Interviewer: The target is actin-related protein 2/3 complex subunit 3 from Panagrolaimus, possibly just one domain of it: MIYDKKYHSSFNDTDYPSIAQMMSLPFKNFYDVKNTNKDIIDEALGFYQQAMDADTYLIHGDADRTLIYLFLFITECCKCCLYAKDALTAWERLRLLVDEKILPIPGDVGFPFNAYYGRPKNAREKYFLRSYLMQLEQECIERFFMIVYKNTDDPREDWLSFGKQTFLGHHFKLNA

The starting binder is a nanobody: EVQLVESGGGLVQAGGSLRLSCVASGITLENSFLAWYRQPPGNERDWVATILYRNTRYADSVKGRFTVSRDNAKNTLYLQMNSLEPEDTATYYCWDKWRDIWGQGTLVTVSS

Backbone model:
Amino acid sequence: MIYDKKYHSSFNDTDYPSIAQMMSLPFKNFYDVKNTNKDIIDEALGFYQQAMDADTYLIHGDADRTLIYLFLFITECCKCCLYAKDALTAWERLRLLVDEKILPIPGDVGFPFNAYYGRPKNAREKYFLRSYLMQLEQECIERFFMIVYKNTDDPREDWLSFGKQTFLGHHFKLNA
Amino acid sequence: EVQLVESGGGLVQAGGSLRLSCVASGITLENSFLAWYRQPPGNERDWVATILYRNTRYADSVKGRFTVSRDNAKNTLYLQMNSLEPEDTATYYCWDKWRDIWGQGTLVTVSS
Repeated sequence: MIYDKKYHSSFNDTDYPSIAQMMSLPFKNFYDVKNTNKDIIDEALGFYQQAMDADTYLIHGDADRTLIYLFLFITECCKCCLYAKDALTAWERLRLLVDEKILPIPGDVGFPFNAYYGRPKNAREKYFLRSYLMQLEQECIERFFMIVYKNTDDPREDWLSFGKQTFLGHHFKLNA
Repeated sequence: EVQLVESGGGLVQAGGSLRLSCVASGITLENSFLAWYRQPPGNERDWVATILYRNTRYADSVKGRFTVSRDNAKNTLYLQMNSLEPEDTATYYCWDKWRDIWGQGTLVTVSS
């Protein structure tokens, strides 16, 4: 079972800094209508469904580790929205996920892929990594909500069905 | 036909306040992804504020001075602008992001 499809970050060839072998990529303000360049969040949302259907994901670089983090986060978003009675309830659950829940990051007990990541070297690196990922998550939920709920109370079922699966070790596998 | 119509612009002295309105017809704003943008003279449109349900976000240049809100009963989006500065001079537009619909704009001029 070897993932052979090319759903890898275009940013693997860049020289942005990494913490825990996870590249700290810039991302755009979603509301900036002048900036049409795709960022790492656009890549993650664009690749999500195909990446989650793969048997094994092969890591090609440090930007792919940022993608994988976002795939795990998008799966958590799907779980939050699953069986929500309407779009407002789903949005409130997404806000709680970002504002209240402290998700594990590389190096934490409970992060599912520690074997495929490095870890922060010290408390300062851990603080910066957590801060970066929280900002990334805050931008991601707005774009995710736009895709899944787009002006309706009826979500895209083909997205939310991924929330029924346990991706943290059952169906999504990494190969470095 | 779907329309967004801005109003409330005008001439105001620095330090003053204005409230802009954006009235929607042909759509319901209650569950819409809505924003205010502004276009300073001779410049491109800049993002000002966004509202989705009760979640609001603001550009750094307007935080603490501007407040976006929505009145679902009147199907109207508002922008309350306080402590206005000459750099706030622009044509202000409302935008429905989900439908990609813009209003015609309302001019705000802030004199020193």

Where does it sit?

Designer: Against a helical surface that includes the target's Leu88, Trp91, Glu142, Phe145 and Met146, and a loop from Asn29 to Lys34. Numbering is sequential along each chain, with no antibody scheme. All structures and binding effects here are computed predictions, not experimental measurements.

Interviewer: True or false: changing the binder's threonine 50 to serine, in CDR2, strengthens binding.

Designer: True, predicted binding improves, and this design becomes the incumbent, the best so far. Both side chains rest against the target's Tyr31. With serine, binder Phe33 also reaches target Glu142 and Phe145, and binder Asn55 hydrogen-bonds to target Arg95. Losing a methyl group may let the surfaces settle closer.

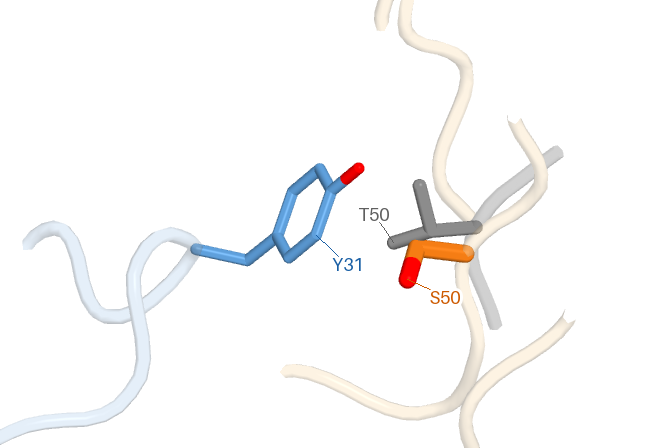
Threonine 50 to serine, with the old side chain gray, the new one orange and target Tyr31 blue. These views use one predicted model apiece and draw its polar contacts as dashes; some don't hold up in repeat predictions, and the text doesn't count them.

Interviewer: How would tyrosine 53 to asparagine, also in CDR2, change engagement with the target?

Designer: It greatly weakens predicted engagement, so the incumbent stays. Tyrosine lies against the target's Leu88, Trp91 and Phe145. Asparagine yields no reliable pose, but is probably too small and polar for that hydrophobic patch.

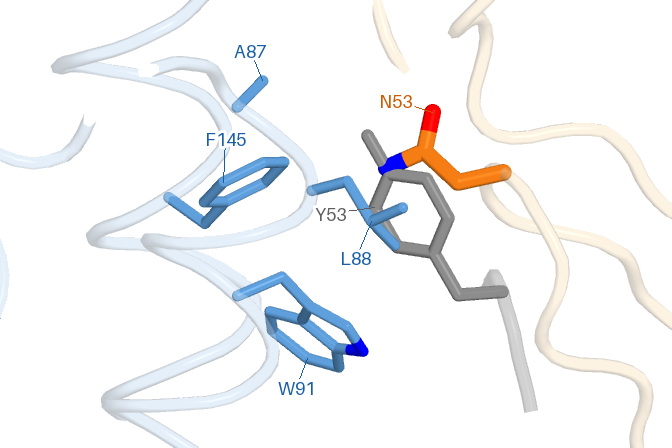
Tyrosine 53 to asparagine, with target Leu88, Trp91 and Phe145.

Interviewer: Does phenylalanine 33 to tryptophan, in CDR1, compromise recognition?

Designer: No, modelled recognition improves greatly, and the change is kept. Tryptophan retains the contacts with target Phe30, Tyr31, Glu142, Phe145 and Met146 and adds a hydrogen bond to Tyr31. Binder Ser50 gains one to that tyrosine too, although binder Trp98 loses target Tyr149. The indole seems to suit this spot by combining a broad face with a hydrogen-bond donor.

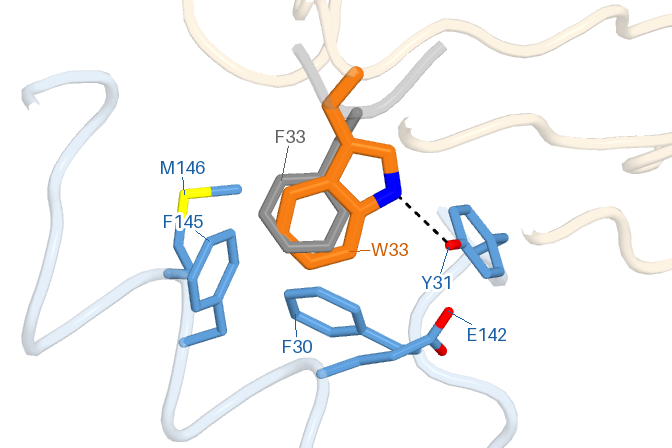
Phenylalanine 33 to tryptophan, with target Phe30, Tyr31, Glu142, Phe145 and Met146.

Interviewer: Is tyrosine 53 to aspartate harmful or helpful to the complex?

Designer: Very harmful, by prediction, and tyrosine stays. The binder can no longer be placed with confidence. Burying a negative charge where the ring meets target Leu88, Trp91 and Phe145 is likely to be costly.

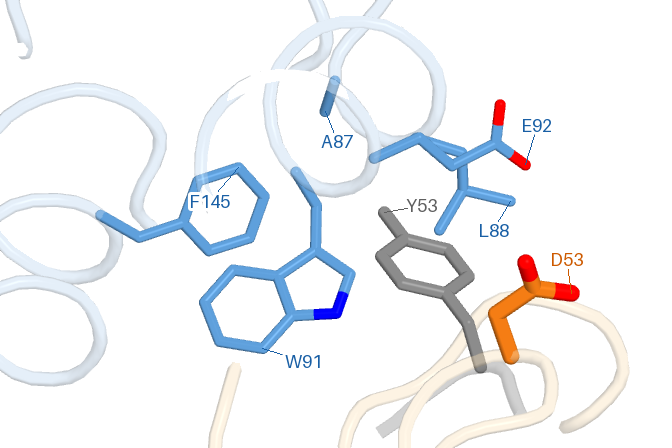
Tyrosine 53 to aspartate, with target Leu88, Trp91, Glu92 and Phe145.

Interviewer: True or false: tyrosine 53 to glycine strengthens binding.

Designer: False; computed binding gets much weaker, and the incumbent holds. With no side chain, glycine only grazes target Leu88 and gives up Trp91 and Phe145. The loss spreads: binder Tyr37 stops packing against target Tyr31, as does binder Asn55 against target Trp91.

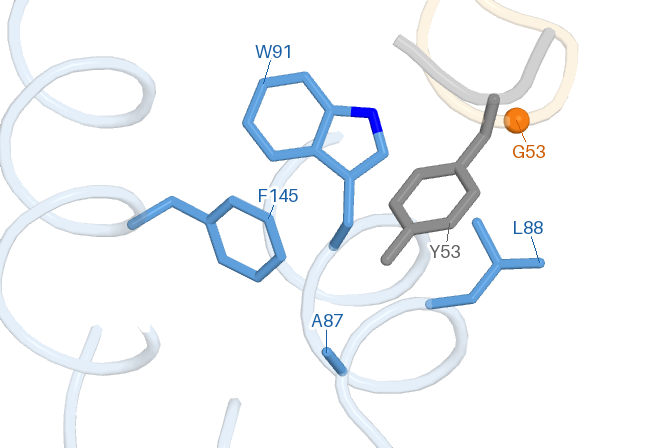
Tyrosine 53 to glycine, with target Leu88, Trp91 and Phe145.

Interviewer: How would leucine 52 to phenylalanine, next door in CDR2, affect engagement?

Designer: It sharply weakens modelled engagement, so leucine remains. Either residue touches target Trp91 and Phe145, and binder Trp33 now reaches Trp91 as well, but binder Tyr53 loses Phe145. The bulkier ring may crowd its neighbour out of position.

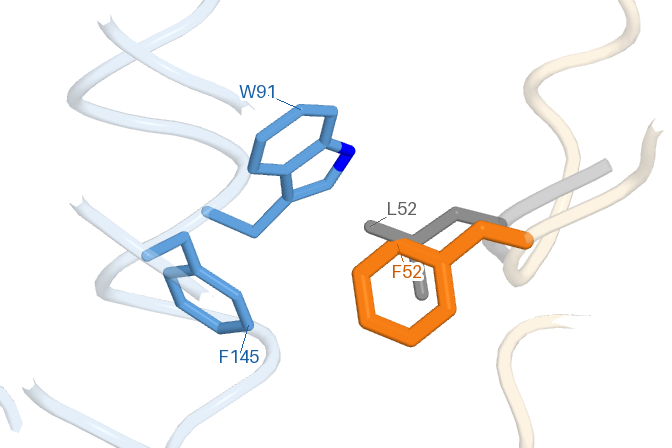
Leucine 52 to phenylalanine, with target Trp91 and Phe145.

Interviewer: Does tyrosine 53 to valine compromise recognition?

Designer: Yes, predicted recognition suffers badly, and the change is dropped. Valine keeps target Trp91 but misses Leu88 and Phe145, while binder Trp98 loses target Met146. Hydrophobicity apparently isn't enough without the reach to span the patch.

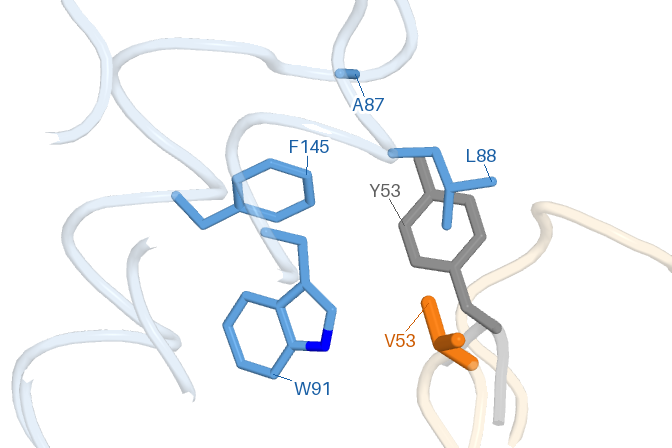
Tyrosine 53 to valine, with target Leu88, Trp91 and Phe145.

Interviewer: Is tyrosine 53 to tryptophan harmful or helpful?

Designer: Harmful in the predictions, though less so than the earlier replacements here, and the incumbent stands. Tryptophan keeps target Leu88, Trp91 and Phe145 and adds Ala87, so the contacts alone don't explain the decline. Perhaps an aromatic ring suits the patch, but the larger one fits less comfortably.

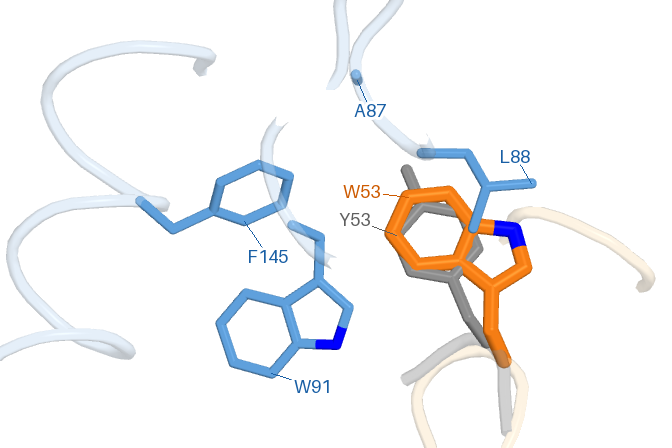
Tyrosine 53 to tryptophan, with target Ala87, Leu88, Trp91 and Phe145.

Interviewer: True or false: asparagine 55 to serine, in CDR2, strengthens binding.

Designer: True, binding is expected to improve, and this design becomes the incumbent. Asparagine leans on target Trp91 and Arg95. Serine lets go of Arg95 but stays against Trp91 and hydrogen-bonds to it. A short, well-placed hydroxyl may be worth more than the lost contact.

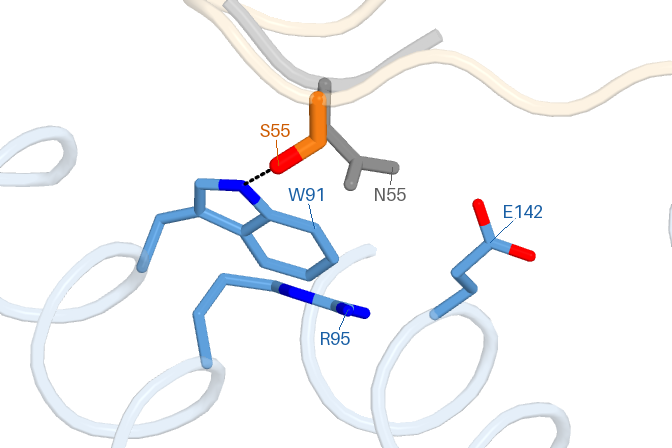
Asparagine 55 to serine, with target Trp91, Arg95 and Glu142.

Interviewer: How would tryptophan 98 to phenylalanine, in CDR3, change engagement?

Designer: It leaves predicted engagement about the same, so tryptophan stays. Both rings meet target Phe145, Met146, Tyr149 and Lys150. Phenylalanine adds target Thr152, and binder Tyr53 picks up target Ala87, without clear benefit. A smaller aromatic seems sufficient here.

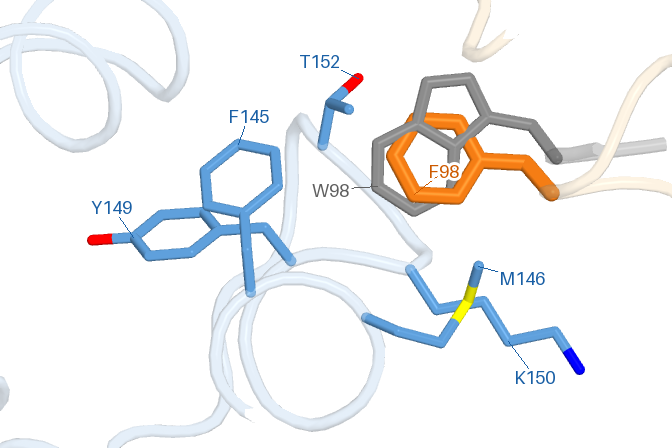
Tryptophan 98 to phenylalanine, with target Phe145, Met146, Tyr149, Lys150 and Thr152.

Interviewer: Does lysine 97 to methionine, also in CDR3, compromise recognition?

Designer: Yes, modelled recognition is compromised, and lysine is retained. Both side chains lie against target Phe30, Tyr31 and Met146, so the contacts offer no explanation. Lysine's charged tip might help through solvation or longer-range attraction.

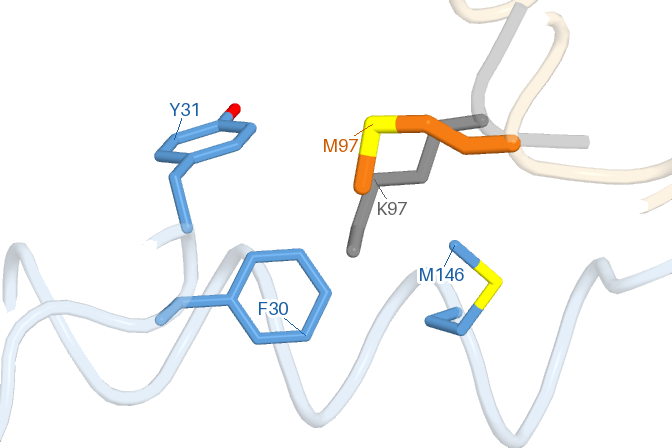
Lysine 97 to methionine, with target Phe30, Tyr31 and Met146.

Interviewer: Is serine 50 to glutamine harmful or helpful to the complex?

Designer: It is predicted to be very harmful, so serine stays. Glutamine hydrogen-bonds to target Glu142 but abandons serine's packing and hydrogen bond with target Tyr31. Binder Trp33 also loses target Phe30 and Tyr31, hydrogen bond included, and a new contact between binder Trp102 and target Val33 doesn't compensate. The longer side chain probably disrupts the close fit around the target's loop.

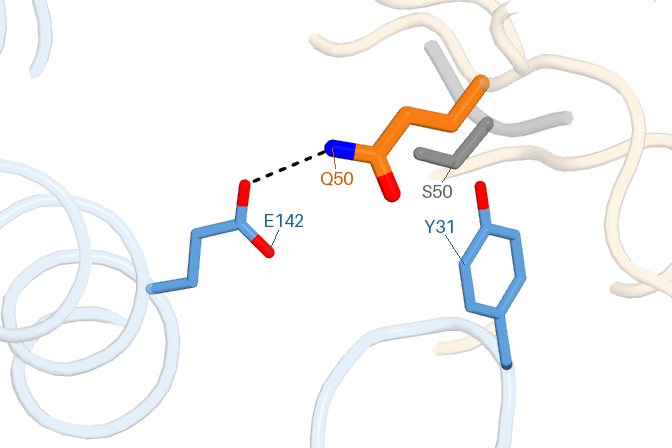
Serine 50 to glutamine, with target Tyr31 and Glu142.

Interviewer: True or false: tryptophan 33 to isoleucine strengthens binding.

Designer: False; computed binding gets weaker, and the incumbent remains. Isoleucine still touches target Tyr31 but loses the hydrogen bond to it, along with Phe30, Glu142, Phe145 and Met146. It looks too short to bridge the target's loop and helix as the aromatic residues do.

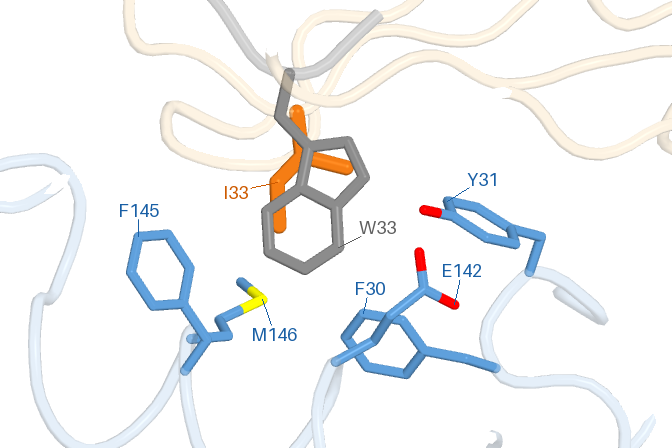
Tryptophan 33 to isoleucine, with target Phe30, Tyr31, Glu142, Phe145 and Met146.

Interviewer: How would tryptophan 98 to tyrosine alter engagement?

Designer: Modelled engagement is essentially unchanged, and the change isn't carried forward. Tyrosine keeps target Met146 and Lys150, trading Phe145 and Tyr149 for Asn151 and a hydrogen bond to the Lys150 backbone. Binder Lys97 also loses target Tyr31. The gains and losses appear to cancel.

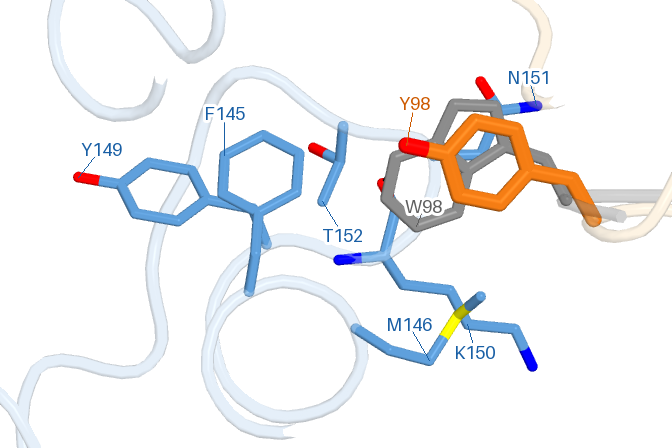
Tryptophan 98 to tyrosine, with target Phe145, Met146, Tyr149, Lys150 and Asn151.

Interviewer: Does tyrosine 53 to lysine compromise recognition?

Designer: Yes, severely, according to the prediction, so tyrosine stays. No trustworthy pose emerges to show new contacts. A flexible, charged chain is presumably a poor substitute for a flat ring against target Leu88, Trp91 and Phe145.

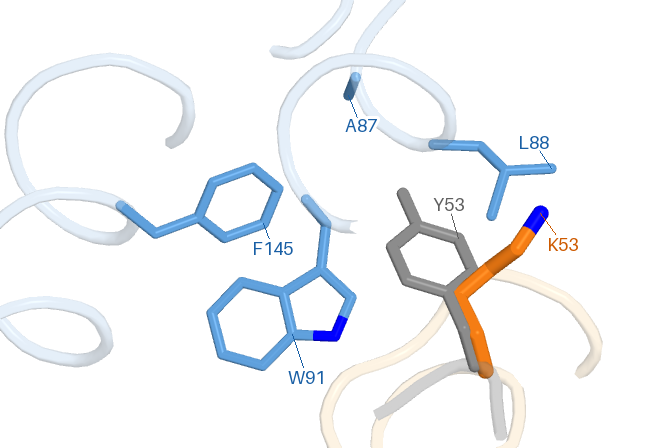
Tyrosine 53 to lysine, laid onto the incumbent's pose, with target Leu88, Trp91 and Phe145.

Interviewer: Which design is best overall?

Designer: The one combining threonine 50 to serine, phenylalanine 33 to tryptophan and asparagine 55 to serine. It is predicted to bind far better than the starting nanobody, with a confidently modelled interface. Its sequence is: EVQLVESGGGLVQAGGSLRLSCVASGITLENSWLAWYRQPPGNERDWVASILYRSTRYADSVKGRFTVSRDNAKNTLYLQMNSLEPEDTATYYCWDKWRDIWGQGTLVTVSS

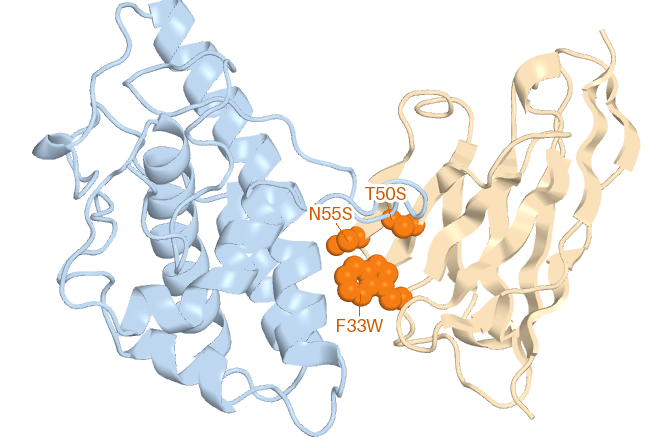
The whole complex, with the target pale blue, the binder pale orange and the side chains that differ from the start as orange spheres.

Interviewer: What does this target want from a binder?

Designer: Around the target's Tyr31, the predictions favor a large aromatic paired with a small hydroxyl. Binder Trp33 spans loop and helix, and both it and Ser50 hydrogen-bond to that tyrosine. At the target's Leu88, Trp91 and Phe145 patch, they favor binder Tyr53 beside the more compact Leu52, with Ser55 supplying a hydrogen bond. In CDR3, they prefer lysine to methionine at 97, while tryptophan, phenylalanine and tyrosine serve about equally at 98.

Other binder positions make contacts but remain untested. Arg57 forms salt bridges with target Glu139 and Glu142, Asp46 forms one with target Lys34, and the framework's Tyr37, Glu44 and Trp47 line the target's loop.

The predictions argue against isoleucine at binder position 33, extra bulk at 50 or 52, and every replacement tried at 53, especially small or charged ones. They favor side chains sized to their spot that leave their neighbours' contacts intact.